The target is an SseB protein N-terminal domain-containing protein from Zhihengliuella, and the sequence used here may be a single domain of it.

Target sequence: MSETPETNESPATGAPEFNPDAPQNDLEAALVAGQQDPEKAGEVIATFLNSEIFFLSSEEVTEESKDVAPLVLQNPDGEPRIAVFSDLRRVPEQYIETAPFGVKVTGAAVVQNLNGAGLVLNAGHQIGFEIPAEGVEAIRQDFRPVTPEEDA

The starting design is an 84-residue minibinder: QSLKERKKKMKKFIKKLFKKVSKKNKGGLETSFYLREYFMAARYEDQLNKIADNDEEKFEKLKKEFIEDVKKYFGEDEALLFLQ

A model of the two together, with the target as the first chain:
Amino acid sequence: MSETPETNESPATGAPEFNPDAPQNDLEAALVAGQQDPEKAGEVIATFLNSEIFFLSSEEVTEESKDVAPLVLQNPDGEPRIAVFSDLRRVPEQYIETAPFGVKVTGAAVVQNLNGAGLVLNAGHQIGFEIPAEGVEAIRQDFRPVTPEEDA
Amino acid sequence: QSLKERKKKMKKFIKKLFKKVSKKNKGGLETSFYLREYFMAARYEDQLNKIADNDEEKFEKLKKEFIEDVKKYFGEDEALLFLQ
């Protein structure tokens, strides 16, 4: 069921209307391509790690913030998933009541800072993915020595 | 001024509001977004785009609601800037 009005919520996209079934940026285009071709999974992950994404927070994040944790959802099996979004217009309104602050970070920064949780990109949208915790850990092991700027 | 020109003025103001819904952080986090303010601005942009250029009644109703929400989310000084 469509919950988003047909809106121009972000000027950065330049589109007059938001179509949730169409890719809005390079990361989303890579997701669509990877959904059509499983051999592109590595390219999707690489694009995700290098892309700016958003997590949600119940508190404003400032330079004094030390213990801010992103919004965590549970999948149907009860497994925790860090909720992230490739476009603020994909954030369901119900989450804003409890997590009214968005924080723009790279995908790599999210992966480096997860503690035993998987992630879900664009929960509820066709253009998205879910990575279980062991998948996030595998990605973290591959990138630990070569991406120090995302951790600093 | 024509309705088209008044809609353009409101659209320009909404674009300025989008610049105010984020704040850069000095630490490892680059930009924080105030989501309630972001979605308020986005909702009015969408509703404004759906108003026909000859529908004065719908525009004036939307404008009145917009002014009240600008006061609520951004403060009275910001609403006064729109009204000037």
């Amino acid at each position: 069921m469509s919950e988003t009005p047909e809106t121009n919520e972000s000027p950065a996209t330049g589109a007059p209307e938001f179509n949730p079934d169409a890719p809005q940026n390079d990361l989303e285009a890579a997701l669509v391509a990877g959904q059509q071709d499983p051999e592109k999974a590595g390219e999707v992950i690489a694009t995700f790690l290098n892309s700016e994404i958003f997590f949600l927070s119940s508190e404003e994040v400032t330079e004094e913030s030390k213990d801010v944790a992103p919004l965590v959802l549970q999948n149907p099996d009860g497994e925790p998933r860090i909720a992230v979004f490739s476009d603020l217009r994909r954030v369901p309104e119900q989450y804003i009541e409890t997590a009214p602050f968005g924080v723009k970070v790279t995908g790599a920064a999210v992966v480096q800072n997860l503690n035993g949780a998987g992630l879900v990109l664009n929960a509820g949208h066709q253009i998205g993915f879910e990575i279980p915790a062991e998948g996030v850990e595998a990605i973290r092991q591959d990138f630990r020595p070569v991406t120090p700027e995302e951790d600093a | 001024q024509s309705l088209k020109e008044r809609k353009k003025k409101m659209k320009k103001f909404i674009k300025k509001l989008f610049k105010k819904v984020s704040k850069k952080n000095k630490g490892g986090l680059e930009t924080s977004f105030y989501l309630r303010e972001y979605f308020m601005a986005a909702r009015y942009e969408d509703q404004l785009n759906k108003i026909a250029d000859n529908d004065e009644e719908k525009f004036e109703k939307l404008k009145k609601e917009f002014i009240e929400d600008v006061k609520k989310y951004f403060g009275e000084d910001e609403a006064l800037l729109f009204l000037q």

The site on the target includes strand residues F54, F101, G102 and K104, with P100 in the adjoining loop. Around them lie helical residues such as L88, R89 and I96, and an acidic loop running from E60 to E63.

Initially, the binder's second strand pairs with the target's, with backbone hydrogen bonds from T31 to target K104 and from F33 to target G102. Its second helix lays L35, R36, Y38 and F39 against the neighbouring surface. All structures and effects on binding here are a prediction model's computed judgments, not measurements. Substitutions are always in the binder, and each variant is built from and compared with the baseline, the best design so far.

The binder first receives N25V, F33S and E45N. The predicted outcome for binding is a steep decline, and the variant cannot be placed reliably on the target. In the baseline, F33 lies against target F54, L88, G102 and K104, whereas N25 only grazes the acidic loop and E45 has no stable partner. Losing the ring is the likeliest cause, though it is not tested alone.

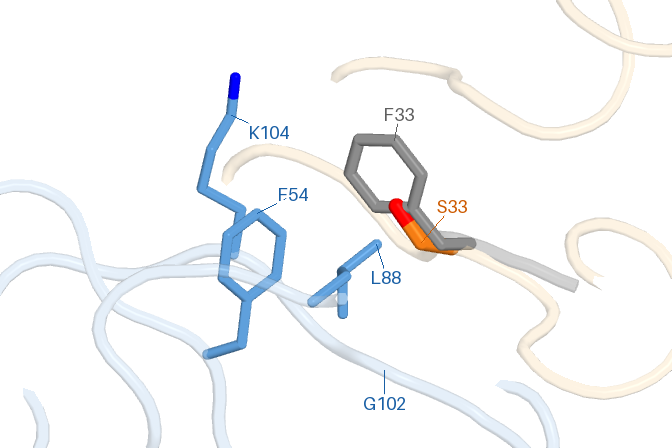
F33S beside target F54, L88, G102 and K104, with the old side chain gray, the new one orange and target residues blue. Throughout, dashed lines are the polar contacts of just the one model drawn; the text counts only contacts that most of the models share.

Here's the takeaway for L29E with A52G: predicted binding deteriorates sharply, and no convincing complex emerges. Neither loop residue has a steady hold on the target beforehand, so the contacts do not explain the loss.

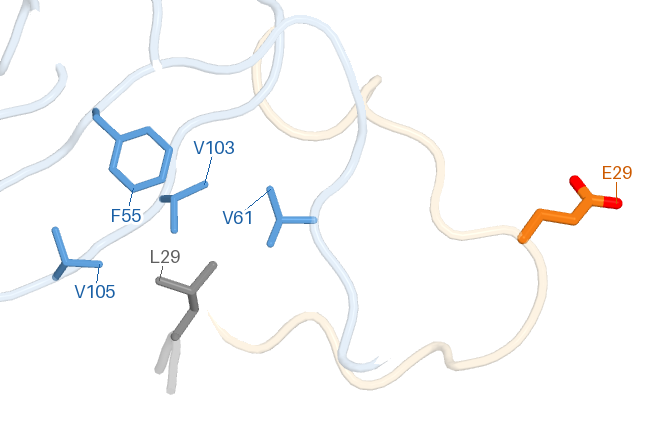
L29E, overlaid on the baseline pose, near target F55, V61, V103 and V105.

Combining T31E, F33S and Y34H seems to diminish predicted affinity greatly, leaving the binder's position uncertain. All three lie on the pairing strand, where T31 rests on target K104, F33 covers the hydrophobic patch, and Y34 meets target E60 and F101. Backbone pairing probably needs support from such side chains.

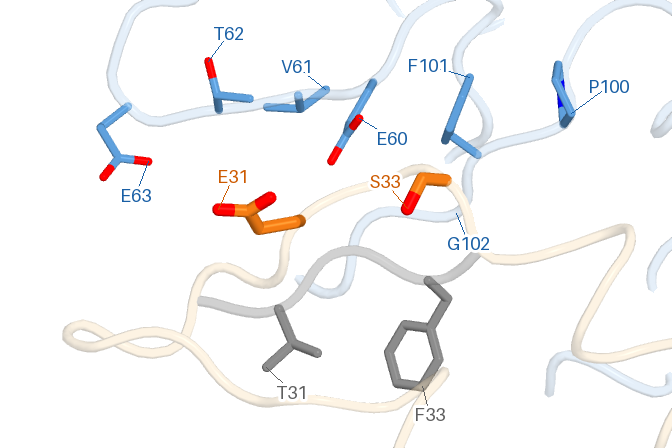
F33S and T31E, overlaid on the baseline pose, with target E60 to E63 and P100 to G102.

Per the model, F33Y with F39N probably enhances recognition of the target. Y33 keeps the backbone bond and the packing against target F54, L88 and G102, though not K104. On the helix, the smaller N39 still touches target I96 but gives up V91. Further along, binder E45 and D46 gain salt bridges to target R89, so the benefit may be partly indirect. Neither substitution can be credited alone, and both enter the baseline.

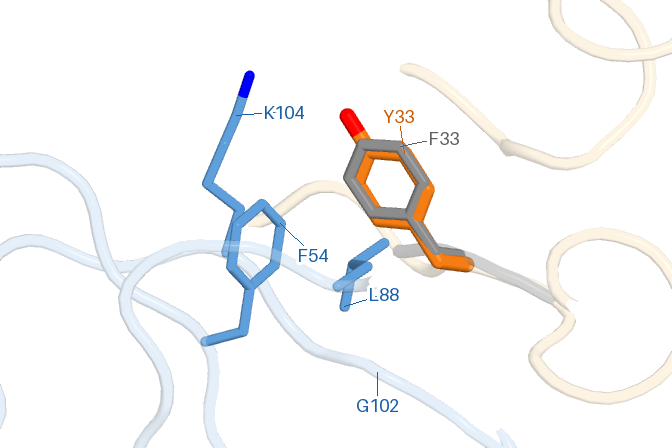
F33Y among target F54, L88, G102 and K104.

The next substitutions are N25Y and Y33Q. The computed outcome is a large decline in binding, with no dependable docking. Glutamine removes the ring from target F54 and L88, while tyrosine adds bulk where N25 meets target E63. Either could be responsible.

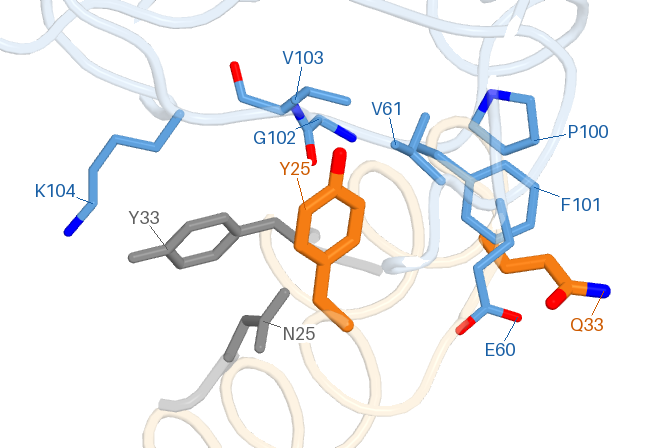
Y33Q and N25Y, overlaid on the baseline pose, with target E60, V61 and P100 to K104.

For K15Y, S32V and Y38F, the takeaway is that predicted binding improves. Strand residue S32 hydrogen-bonds to the backbone of target V61, whereas V32 nestles against target V61 and F101. Valine favors strands and suits these nonpolar neighbours, making it a plausible source of the gain. F38 keeps its contacts with target L88 and R89, Y15 stays off the interface, and Y33 regains target K104. All three substitutions are carried forward.

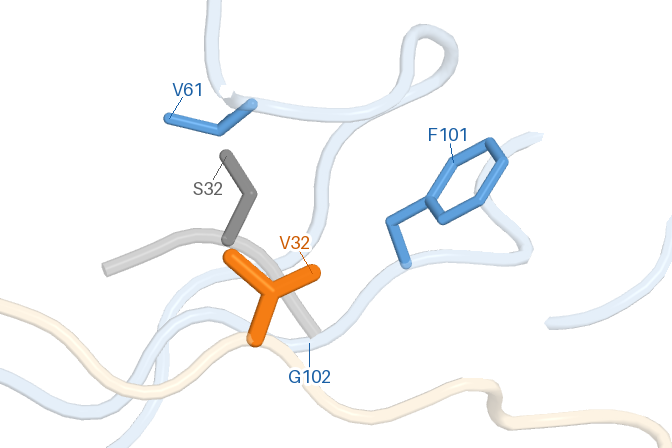
S32V beside target V61, F101 and G102.

Together, K16F, E30L and T31V seem to enhance modelled affinity. Loop residue E30 hardly reaches the target, but L30 settles against target V61 and T62, plausibly helping by replacing a negative charge near an acidic loop with nonpolar surface. V31 preserves both the backbone bond and the packing with target K104, although Y33 loses its contact there. F16, in the first helix, makes no lasting contact. These three join the baseline.

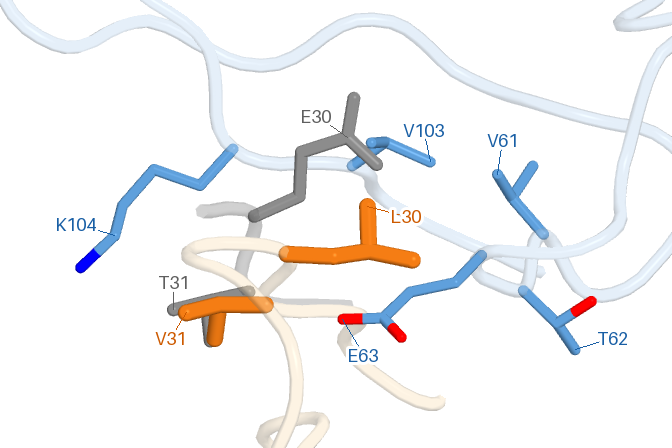
T31V and E30L with target V61, T62, E63, V103 and K104.

According to the model, combining L30F, N39R and K50N probably impairs recognition. F30 retains target V61 and T62, R39 adds a salt bridge to target E93 and a hydrogen bond to the backbone of target V91, and position 50 still only brushes target E17. Nothing here explains the decline, a reminder that added contacts need not improve a design.

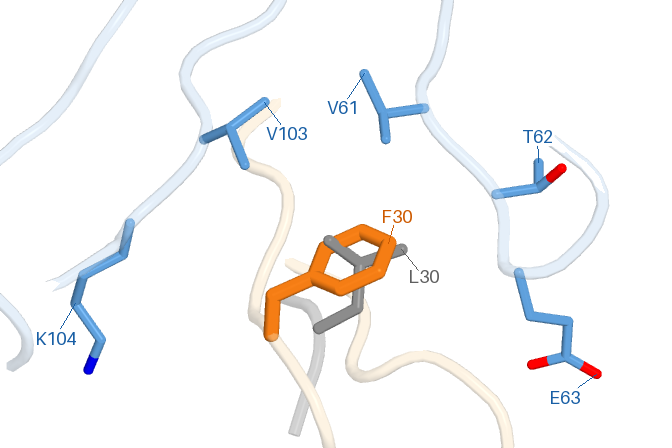
L30F with target V61, T62, E63, V103 and K104.

The binder is given K8S and Y33H, and the expected outcome for binding is a decline. Position 8 is off the interface, and H33 keeps the backbone bond and the same neighbours as tyrosine. Its smaller, more polar ring may cover target F54 and L88 less well.

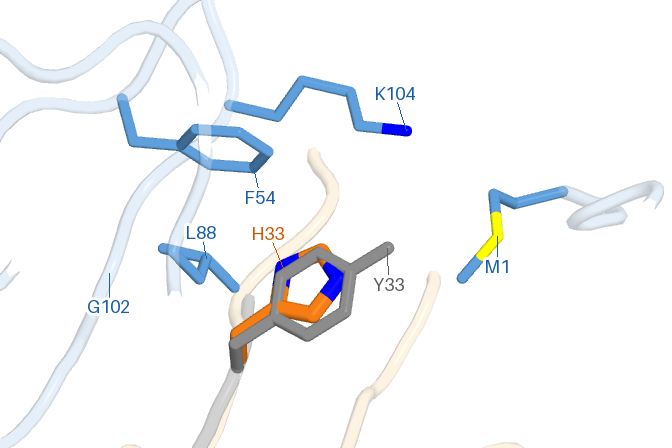
Y33H with target M1, F54, L88, G102 and K104.

The takeaway for N25I, G28K and V31I is that predicted binding holds about steady. In the binder's loop, I25 touches target T62 as well as E63, and K28 reaches target E63 and S65. However, I31 keeps only its backbone bond to target K104, and L30 shifts from target V61 and T62 to V103. Gains and losses may cancel, and the baseline stays.

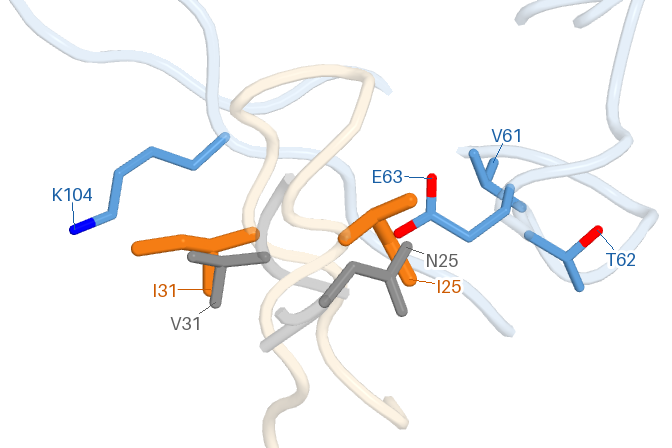
V31I and N25I with target V61, T62, E63 and K104.

Restoring three starting residues through V31T, Y33F and F38Y seems to diminish computed affinity. Each keeps its contacts, while N39 gains a hydrogen bond to target E93 and N25 loses target E63. The contacts offer no clear cause, but the baseline's trio is preferred as a set.

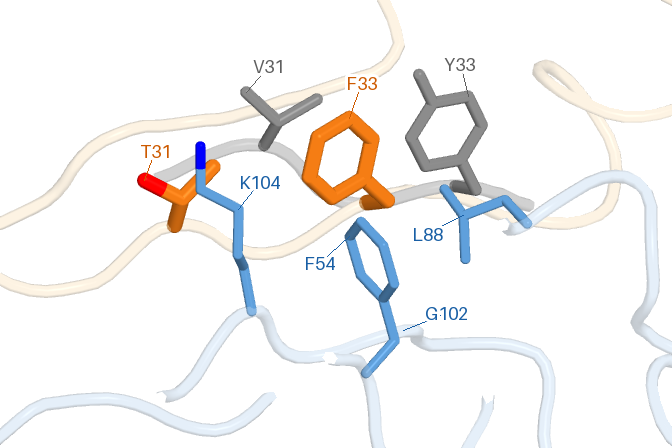
Y33F and V31T with target F54, L88, G102 and K104.

Per the model, a variant with K8Y, Y34E and K50F probably impairs recognition severely. Y34 hydrogen-bonds to target E60 and lies against both it and target F101. E34 retains only the F101 contact and puts a negative charge near the acidic loop, a likely penalty. Y8 stays clear of the target, and F50 picks up target P5.

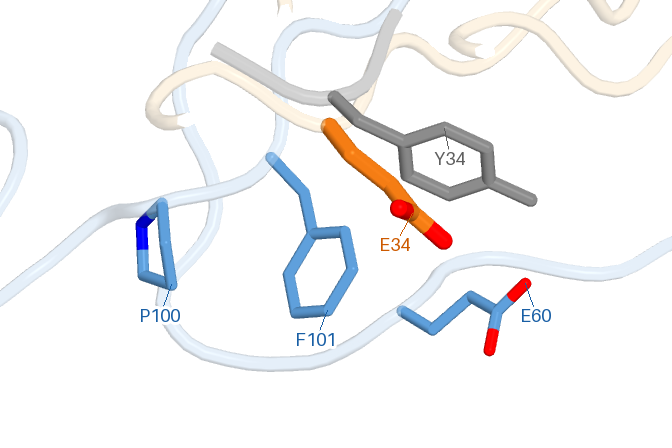
Y34E beside target E60, P100 and F101.

Another variant introduces K12E, V21S and V31G. The result is a decline in predicted binding. Positions 12 and 21 have no steady partners. G31 keeps the backbone bond to target K104 but has no side chain to pack there, while L30 loses target T62 and V32 loses target V61 and F101. Glycine's flexibility may loosen the whole stretch.

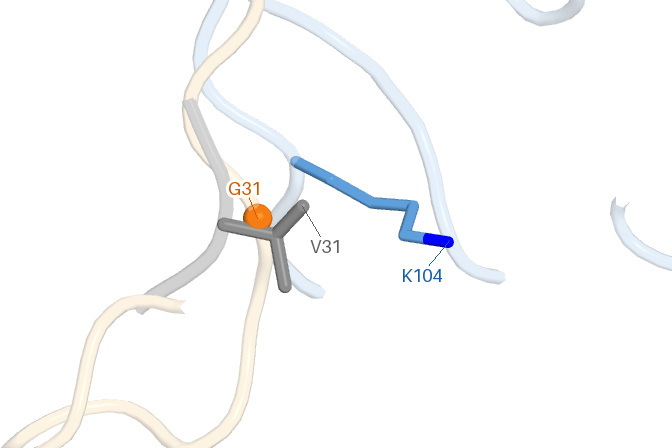
V31G beside target K104.

Here's the takeaway for G28S, E45V and D46L: modelled binding deteriorates badly, and the binder finds no reliable placement. In the baseline, G28 has no stable contact and D46 now sits near the like charge of target E17, but E45 forms a salt bridge with target R89. Removing that bridge is a reasonable suspect, though unproven.

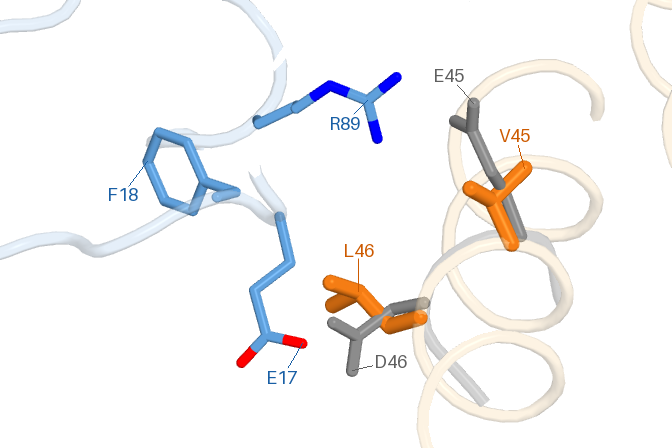
D46L and E45V, overlaid on the baseline pose, with target E17, F18 and R89.

The set V31S, Y34F and R36K appears to lower predicted affinity. S31 still engages target K104, and K36, like arginine, rests on target I96 and P100. F34 keeps its packing but lacks the hydroxyl that bonds to target E60. That loss may matter, as may serine's weaker preference for strands.

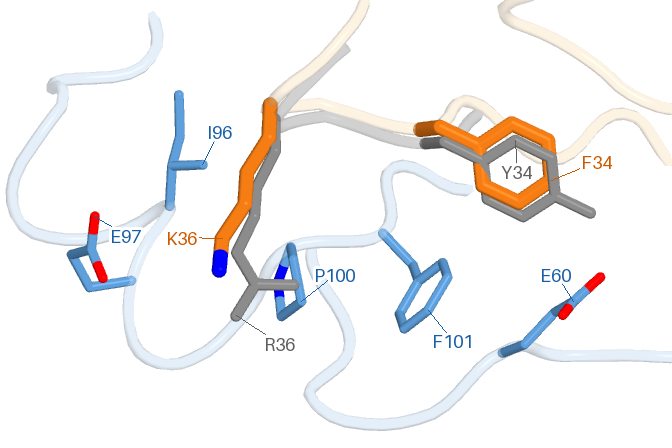
Y34F and R36K with target E60, I96, E97, P100 and F101.

By the model's account, Y33E with Y34H probably impairs recognition. E33 keeps tyrosine's contacts, so a ring is not essential for docking, but a charge is presumably a poor match for target F54 and L88. H34 still hydrogen-bonds to target E60 and touches target F101, yet no longer packs against the glutamate.

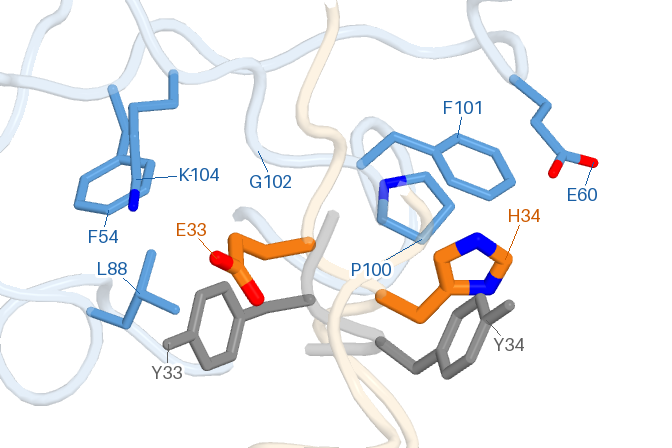
Y33E and Y34H with target F54, E60, L88, F101 and their neighbours.

The best design overall carries K15Y, K16F, E30L, T31V, S32V, F33Y, Y38F and F39N. It is predicted to bind far better than the starting design, with a confidently modelled interface.

Final sequence: QSLKERKKKMKKFIYFLFKKVSKKNKGGLLVVYYLREFNMAARYEDQLNKIADNDEEKFEKLKKEFIEDVKKYFGEDEALLFLQ

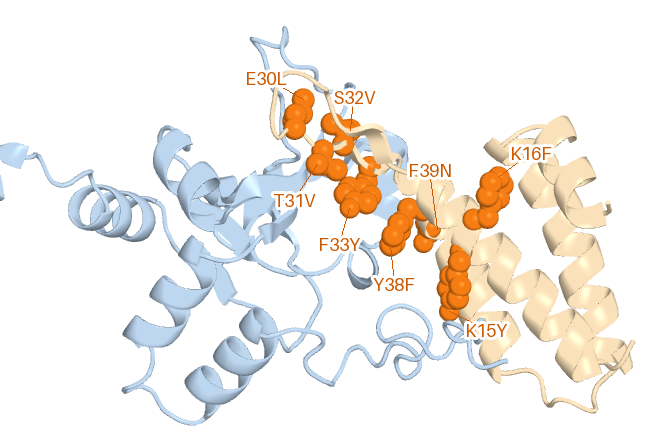
The final complex, with the target pale blue, the binder pale orange and side chains that differ from the start as orange spheres.

For this target, the predictions favor a binder strand at positions 31 to 34 that pairs with the backbone of target G102 and K104. It does best with a branched nonpolar residue at 31, valine at 32 against target V61 and F101, tyrosine at 33 over target F54 and L88, and tyrosine at 34 offering target E60 both a ring and a hydroxyl. Leucine at 30 extends the packing onto the target's acidic loop. In the binder's helix, the favored arrangement keeps L35, never varied, in its broad hydrophobic contact, with F38 on target L88 and R89, R36 and N39 on target I96, and an acidic residue at 45 facing target R89.

The predictions disfavor small, strongly polar or charged residues at 33, glycine at 31, a negative charge at 34, and nonpolar replacement of the acidic pair at 45 and 46. Because every variant combines substitutions, each single-position preference remains an inference.